Reading side-chain edits in a minibinder against a DUF2520 protein

The surface this binder covers is a mostly helical patch on a DUF2520 domain-containing protein from Actinomycetota, where nonpolar side chains lie among polar and charged ones. The binder has 64 residues and meets it with two helices.

Target sequence: MTTDLVLVAPREIVDVVAQASQVLSCEASLASSLAQDITYCQVHHGNGVKAFLQLAAQGPEVFVSTLKTAQELQVANRYQFSWANPILFALLARLLNERGNQGFIWENQNAAATGTDLVPGLELVAGSTPSATPNVMQQALAQGVSLDKKTWVSLTEIARSFLTAEATLDANQPVEA

Starting binder: SLFEMFELFFDIIKNDDKKNQKNGLKFLKKLFKKRKDELSEEEKKEVRKHAFELGVDFDSEDFN

Modelled complex:
Amino acid sequence: MTTDLVLVAPREIVDVVAQASQVLSCEASLASSLAQDITYCQVHHGNGVKAFLQLAAQGPEVFVSTLKTAQELQVANRYQFSWANPILFALLARLLNERGNQGFIWENQNAAATGTDLVPGLELVAGSTPSATPNVMQQALAQGVSLDKKTWVSLTEIARSFLTAEATLDANQPVEA
Amino acid sequence: SLFEMFELFFDIIKNDDKKNQKNGLKFLKKLFKKRKDELSEEEKKEVRKHAFELGVDFDSEDFN
């Protein structure tokens, strides 16, 4: 019972996270970016979906503001980051990989970090573009991603339930002017 | 189910820091007020109990 696992395709994680994000009042482009971040973290580091649930549990206002804060990592001429409210690693992992592809790495990144770890700040330094993680994404595409069943069910419930009452009220208001 | 979603969110936030608990309880109180008619009397009682254990009265007009 406590060890129940499900196998989920990476594309399905992307789709369900994007839907759940929009239920929480996230605009479509930000929801799509977050879905990629969560899926990347789940595949490469673990606990991506659990981190999404932790953030979602704080409500849509905190959810959206935190996502926008994490996007500071994409600013090309910025290399030092300090956050009064530490950011879940799940929101940073894919962005860190992208900055590494541009020649700027978090040199002391904890290799054992998972999506639920909190990051109070970091410094990017000039460094080697990280090598592609060997076979991890290809394994996930071929075999699926193993997740705790309760975690997956909870994610799908957010995507479905908020459309029927709370999210429908928010969705009936303009999302973007 | 909606009750299972409340139970999940309470499990998540009870082990989080106090700021995140406050944010989560504020959200859950708003959700409870809007959707409590979907819960049985027993389920409502359990939700109120969990909120009280974290220091919030979901029936009050203000959030603590």

All structures and binding changes here come from computation, and none is a laboratory measurement.

At the start, binder helix 1 sets M5, L8, F9 and I12 against a surface that includes target L53, A57, S154 and I158. Helix 2 lies along target Q58 to V62 and reaches target E166. Each variant is built on, and compared with, the working design, meaning the best one so far.

1. Bearing I12V/R35L, the binder is predicted to bind far less strongly. Before the edits, I12 in helix 1 rests against target L53, Q54 and A57, while R35 in helix 2 only grazes target F162. The variant cannot be placed reliably on the target, so there are no new contacts to read, and the effect of shortening I12 cannot be separated from that of losing the arginine.

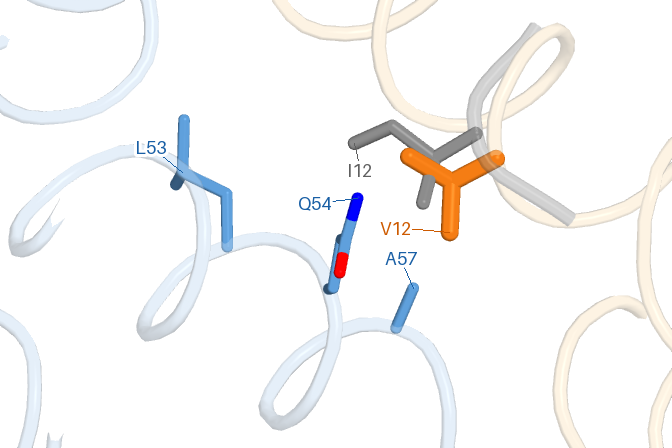
I12V, with the old side chain in gray, the new one in orange, and target L53, Q54 and A57 in blue. Throughout, dashed lines are the polar contacts of just the one model drawn; only those that persist from model to model count as bonds in the text.

2. With F9Y/K34F, the binder is expected to bind far less tightly. F9 in helix 1 lies against target A57 and I158, and K34 in helix 2 forms a salt bridge with target E166. Again the variant has no dependable placement. A hydroxyl in nonpolar surroundings could be costly, as could the lost charge pair, but neither is isolated.

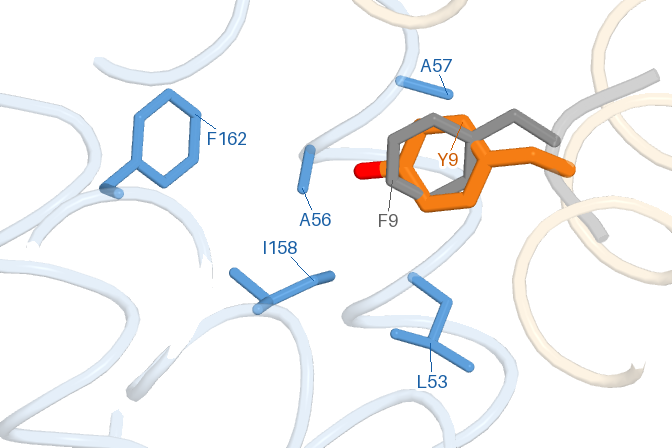
F9Y beside target L53, A56, A57, I158 and F162.

3. With R35N alone, the binder's modelled hold on the target loosens sharply. No trustworthy arrangement of the complex emerges. The original arginine's faint contact with target F162 does not explain so large an effect.

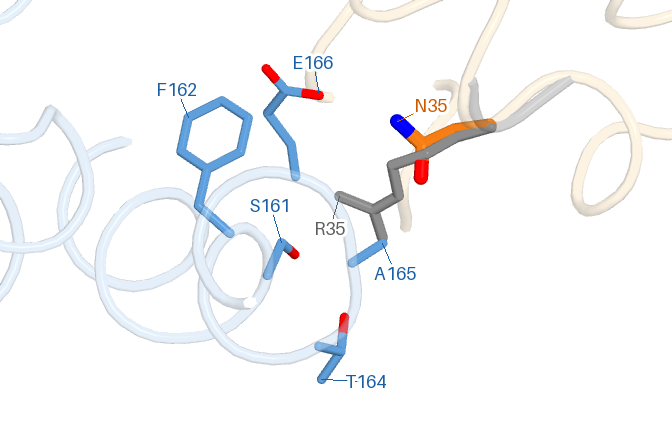
R35N laid onto the earlier design's pose, near target S161, F162 and E166.

4. L31I is expected to raise affinity greatly. L31 in helix 2 has no consistent target contact, and I31 merely brushes target S161, but the whole binder shifts. Binder F9 gains target L53 and A56, and binder M5 trades target F162 for S154. Binder L8 leaves target S154, and binder K19 loses its hydrogen bond to target N85. The β-branched isoleucine plausibly acts indirectly, favoring a pose that seats helix 1 better. L31I is carried forward.

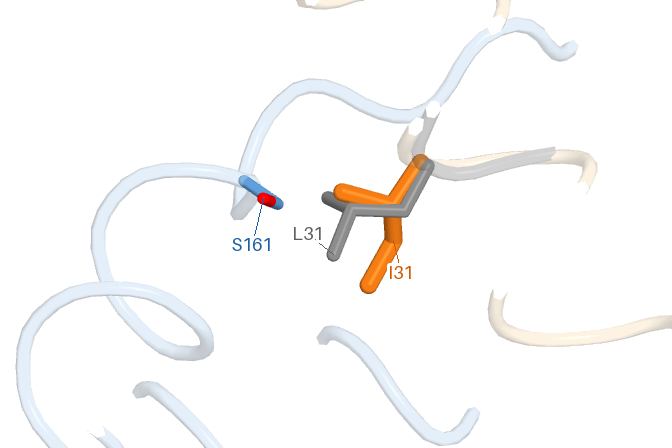
L31I near target S161, with the old binder laid onto the new pose.

5. Compared with the working design, the binder carrying L2Q shows a large loss of predicted affinity. L2, early in helix 1, lies against target E157 and hydrogen-bonds to it through the binder backbone. Q2 hardly reaches that residue. Glutamine has the same backbone, so the leucine side chain may help position this end of the helix.

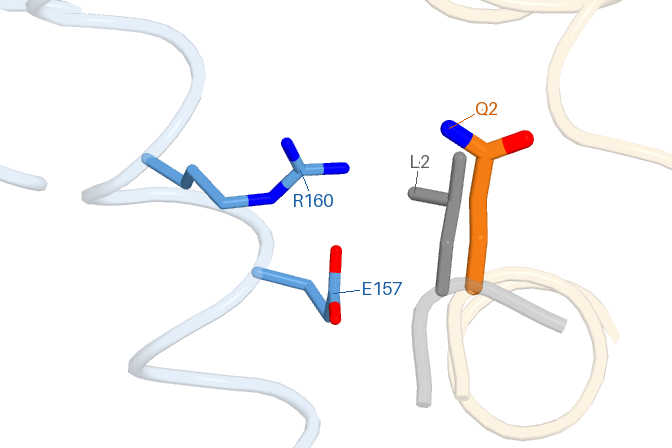
L2Q with target E157 and R160.

6. The K34L variant is about the same as the working design in predicted binding. In the shifted pose, binder K34 only skims target S161 and A165. Leucine settles against target T164 and A165, binder L8 gains target K150, and binder E38 is no longer close to the like charge of target E157. These apparent gains bring no clear benefit, so K34 stays.

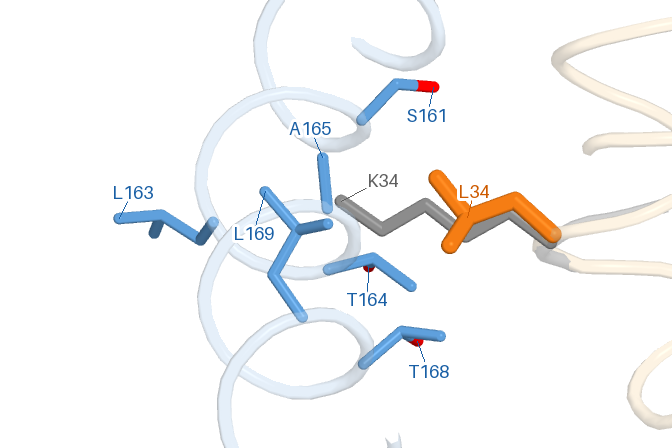
K34L among target S161, T164, A165 and their neighbors.

7. Bearing D16L, the binder is predicted to bind more strongly. D16, in the loop between the binder's first two helices, makes only glancing contact with target Q58. Leucine rests against that glutamine, and binder L8 picks up target L53. A nonpolar side chain probably covers this spot more cheaply than a carboxylate, which prefers to stay hydrated. D16L joins the working design.

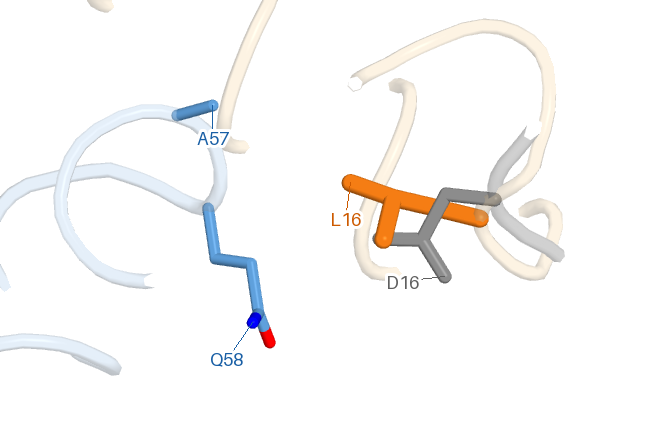
D16L next to target A57 and Q58.

8. With S1A/M5E, the binder is expected to bind less tightly. At its N-terminus, S1 lightly touches target V153 and E157, whereas A1 has no lasting contact. M5 lies across target S154, E157 and I158, but E5 moves to target F162 and L163, hydrogen-bonding to the latter's backbone. The pose shifts, and despite a new salt bridge from binder D11 to target K150, binder F9 loses target L53 and A56. Glutamate may be unwelcome beside target E157, though S1A could contribute.

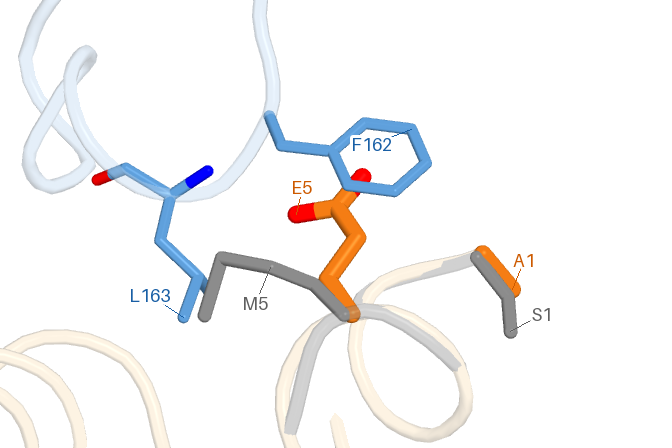
S1A/M5E with target F162 and L163, the old binder laid onto the new pose.

9. Once L2S/R35F is present, the binder's computed hold loosens greatly. In the working design, R35 forms a salt bridge with target E157 and hydrogen-bonds to both its backbone and target S161. Phenylalanine keeps only a contact with S161. Binder S2 still hydrogen-bonds to target E157, but binder L8 and F9 lose target L53. Removing the arginine's polar network is a likely cause, alongside the loss of L2.

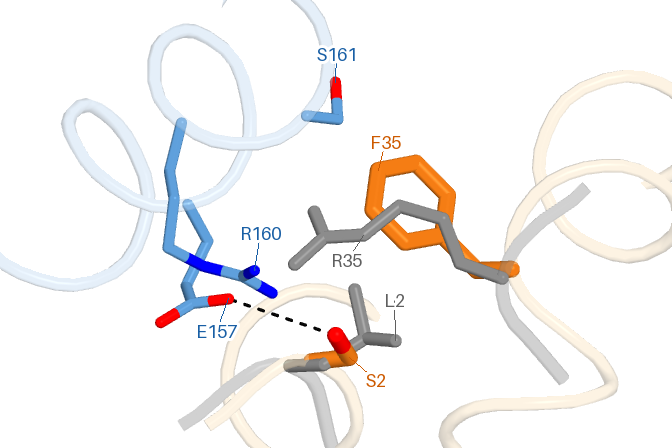
L2S/R35F with target E157, R160 and S161.

10. L2I/I13L is expected to lower affinity. In helix 1, I2 touches target E157 without the backbone hydrogen bond that L2 makes, while L13 meets target A57 just as I13 does. Binder L8 loses target L53, although binder F27 gains target G59 and binder E38 pairs with target R160. The missing hydrogen bond echoes L2Q, but either edit could be responsible.

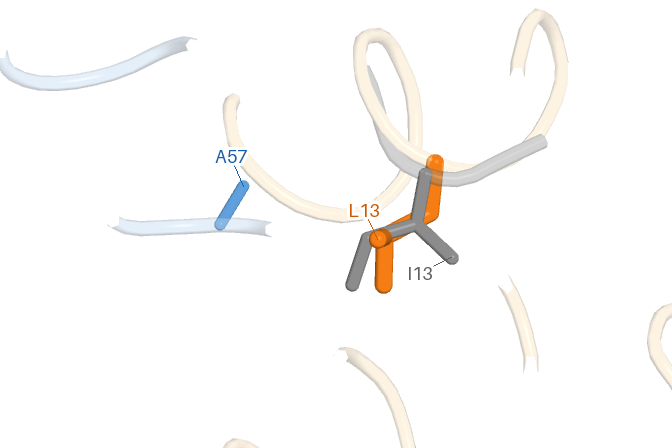
I13L beside target A57.

11. Compared with the working design, the binder carrying F9M/K33F shows a gain in predicted affinity. M9 touches the same target residues as F9: L53, A56, A57 and I158. Position 33 in helix 2 has no persistent target contact before or after. Binder L16 gains target A57 and binder K34 gains target A165, while binder L8 loses target L53. Flexible methionine may fit the patch more comfortably, but an indirect effect of K33F cannot be excluded. Both edits are carried forward.

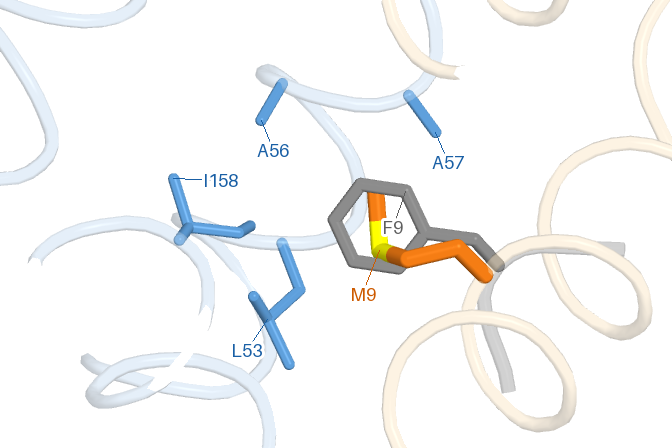
F9M with target L53, A56, A57 and I158.

12. The I12Y variant is predicted to bind about as well as the working design. Tyrosine keeps target L53 and Q54 and exchanges A57 for K50, while binder K34 loses target A165. There seems to be room for a ring here but little reward, and I12 stays.

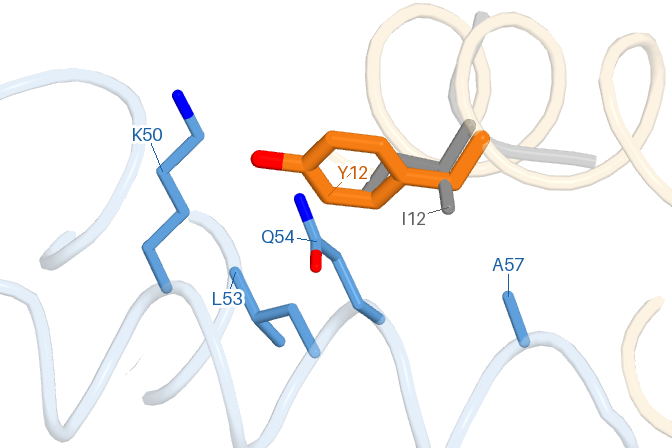
I12Y with target K50, L53, Q54 and A57.

13. Bearing N20T, the binder has essentially unchanged predicted strength. N20 in helix 2 both touches and hydrogen-bonds to target Q58, and threonine keeps only the touch. That bond appears to add little, perhaps because water can replace it. The edit is not kept.

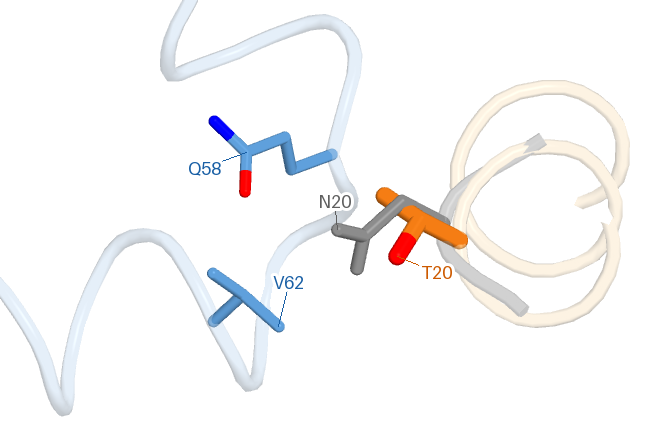
N20T near target Q58 and V62.

14. With F27V/R35Y, the binder is expected to bind far less tightly. F27 in helix 2 spans target V23, L24 and P60, of which valine reaches only L24. Y35 hydrogen-bonds to target T164 and the S161 backbone but gives up the arginine's bonds to E157. Binder L2 and N20 also lose their hydrogen bonds, and binder M9 loses target A56. Reduced nonpolar coverage and the missing salt bridge may both matter.

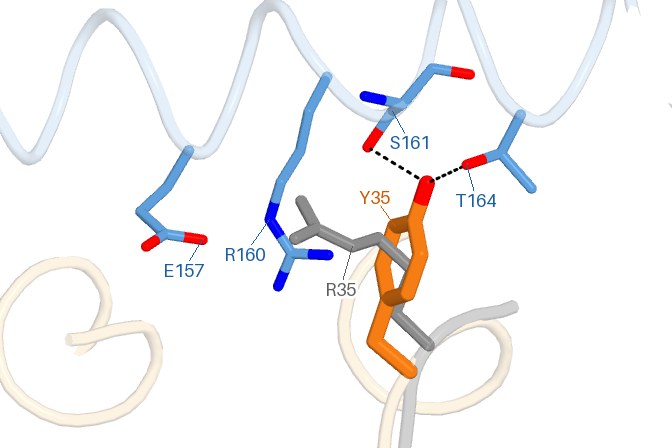
R35Y with target E157, R160, S161 and T164.

15. With R35F alone, the binder's modelled hold loosens. The ring lies against target R160, S161 and T164, but cannot reproduce the arginine's salt bridge and hydrogen bonds. Two like-charge approaches disappear, binder R35 with target R160 and binder E38 with target E157, apparently without compensating. The drop is milder than with L2S/R35F, hinting that L2S has its own cost, although the backgrounds differ.

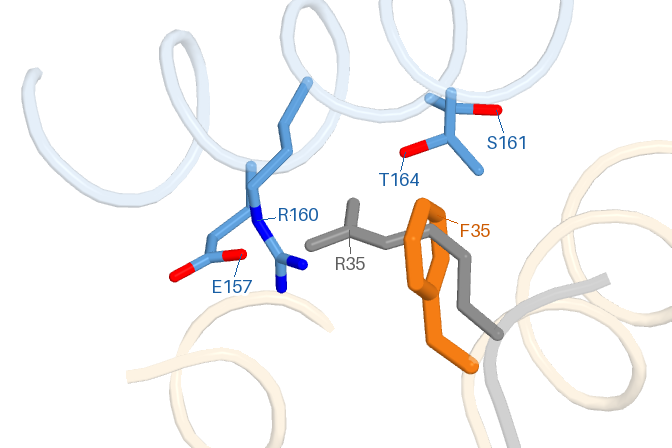
R35F with target E157, R160, S161 and T164.

The best design overall is variant 11, which carries F9M/D16L/L31I/K33F. It is predicted to bind far better than the starting binder, and its interface is modelled with confidence.

Final binder: SLFEMFELMFDIIKNLDKKNQKNGLKFLKKIFFKRKDELSEEEKKEVRKHAFELGVDFDSEDFN

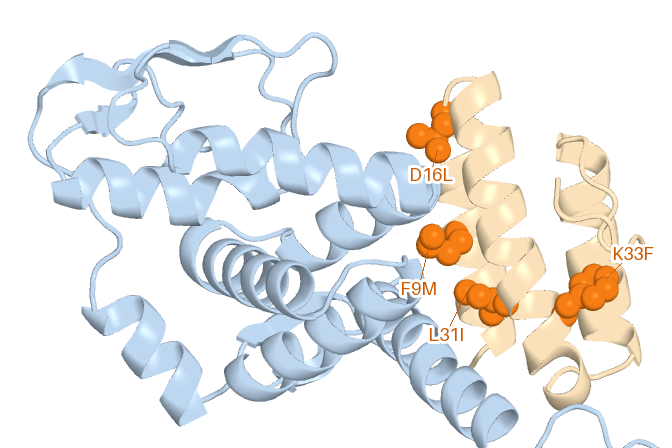
The whole final complex, with the target pale blue, the binder pale orange and the side chains of F9M/D16L/L31I/K33F as orange spheres.

For this target, the predictions favor a nonpolar face on binder helix 1, with M5, M9, I12 and I13 covering target L53, A56, A57 and I158. Binder L16 extends that cover to target Q58, and binder F27 spans target V23, L24 and P60. Isoleucine is strongly preferred to leucine at binder position 31, apparently for its effect on the pose.

Around target E157 and S161, the predictions favor specific polar bonds: arginine at binder position 35, and leucine at position 2 with its backbone bonded to E157. The binder tolerates I12Y, N20T and K34L without predicted gain. The clearest things to avoid are replacing R35 and putting glutamine at position 2. Glutamate at 5, tyrosine at 9 and valine at 12 or 27 also look unfavorable, though each appears only alongside another edit.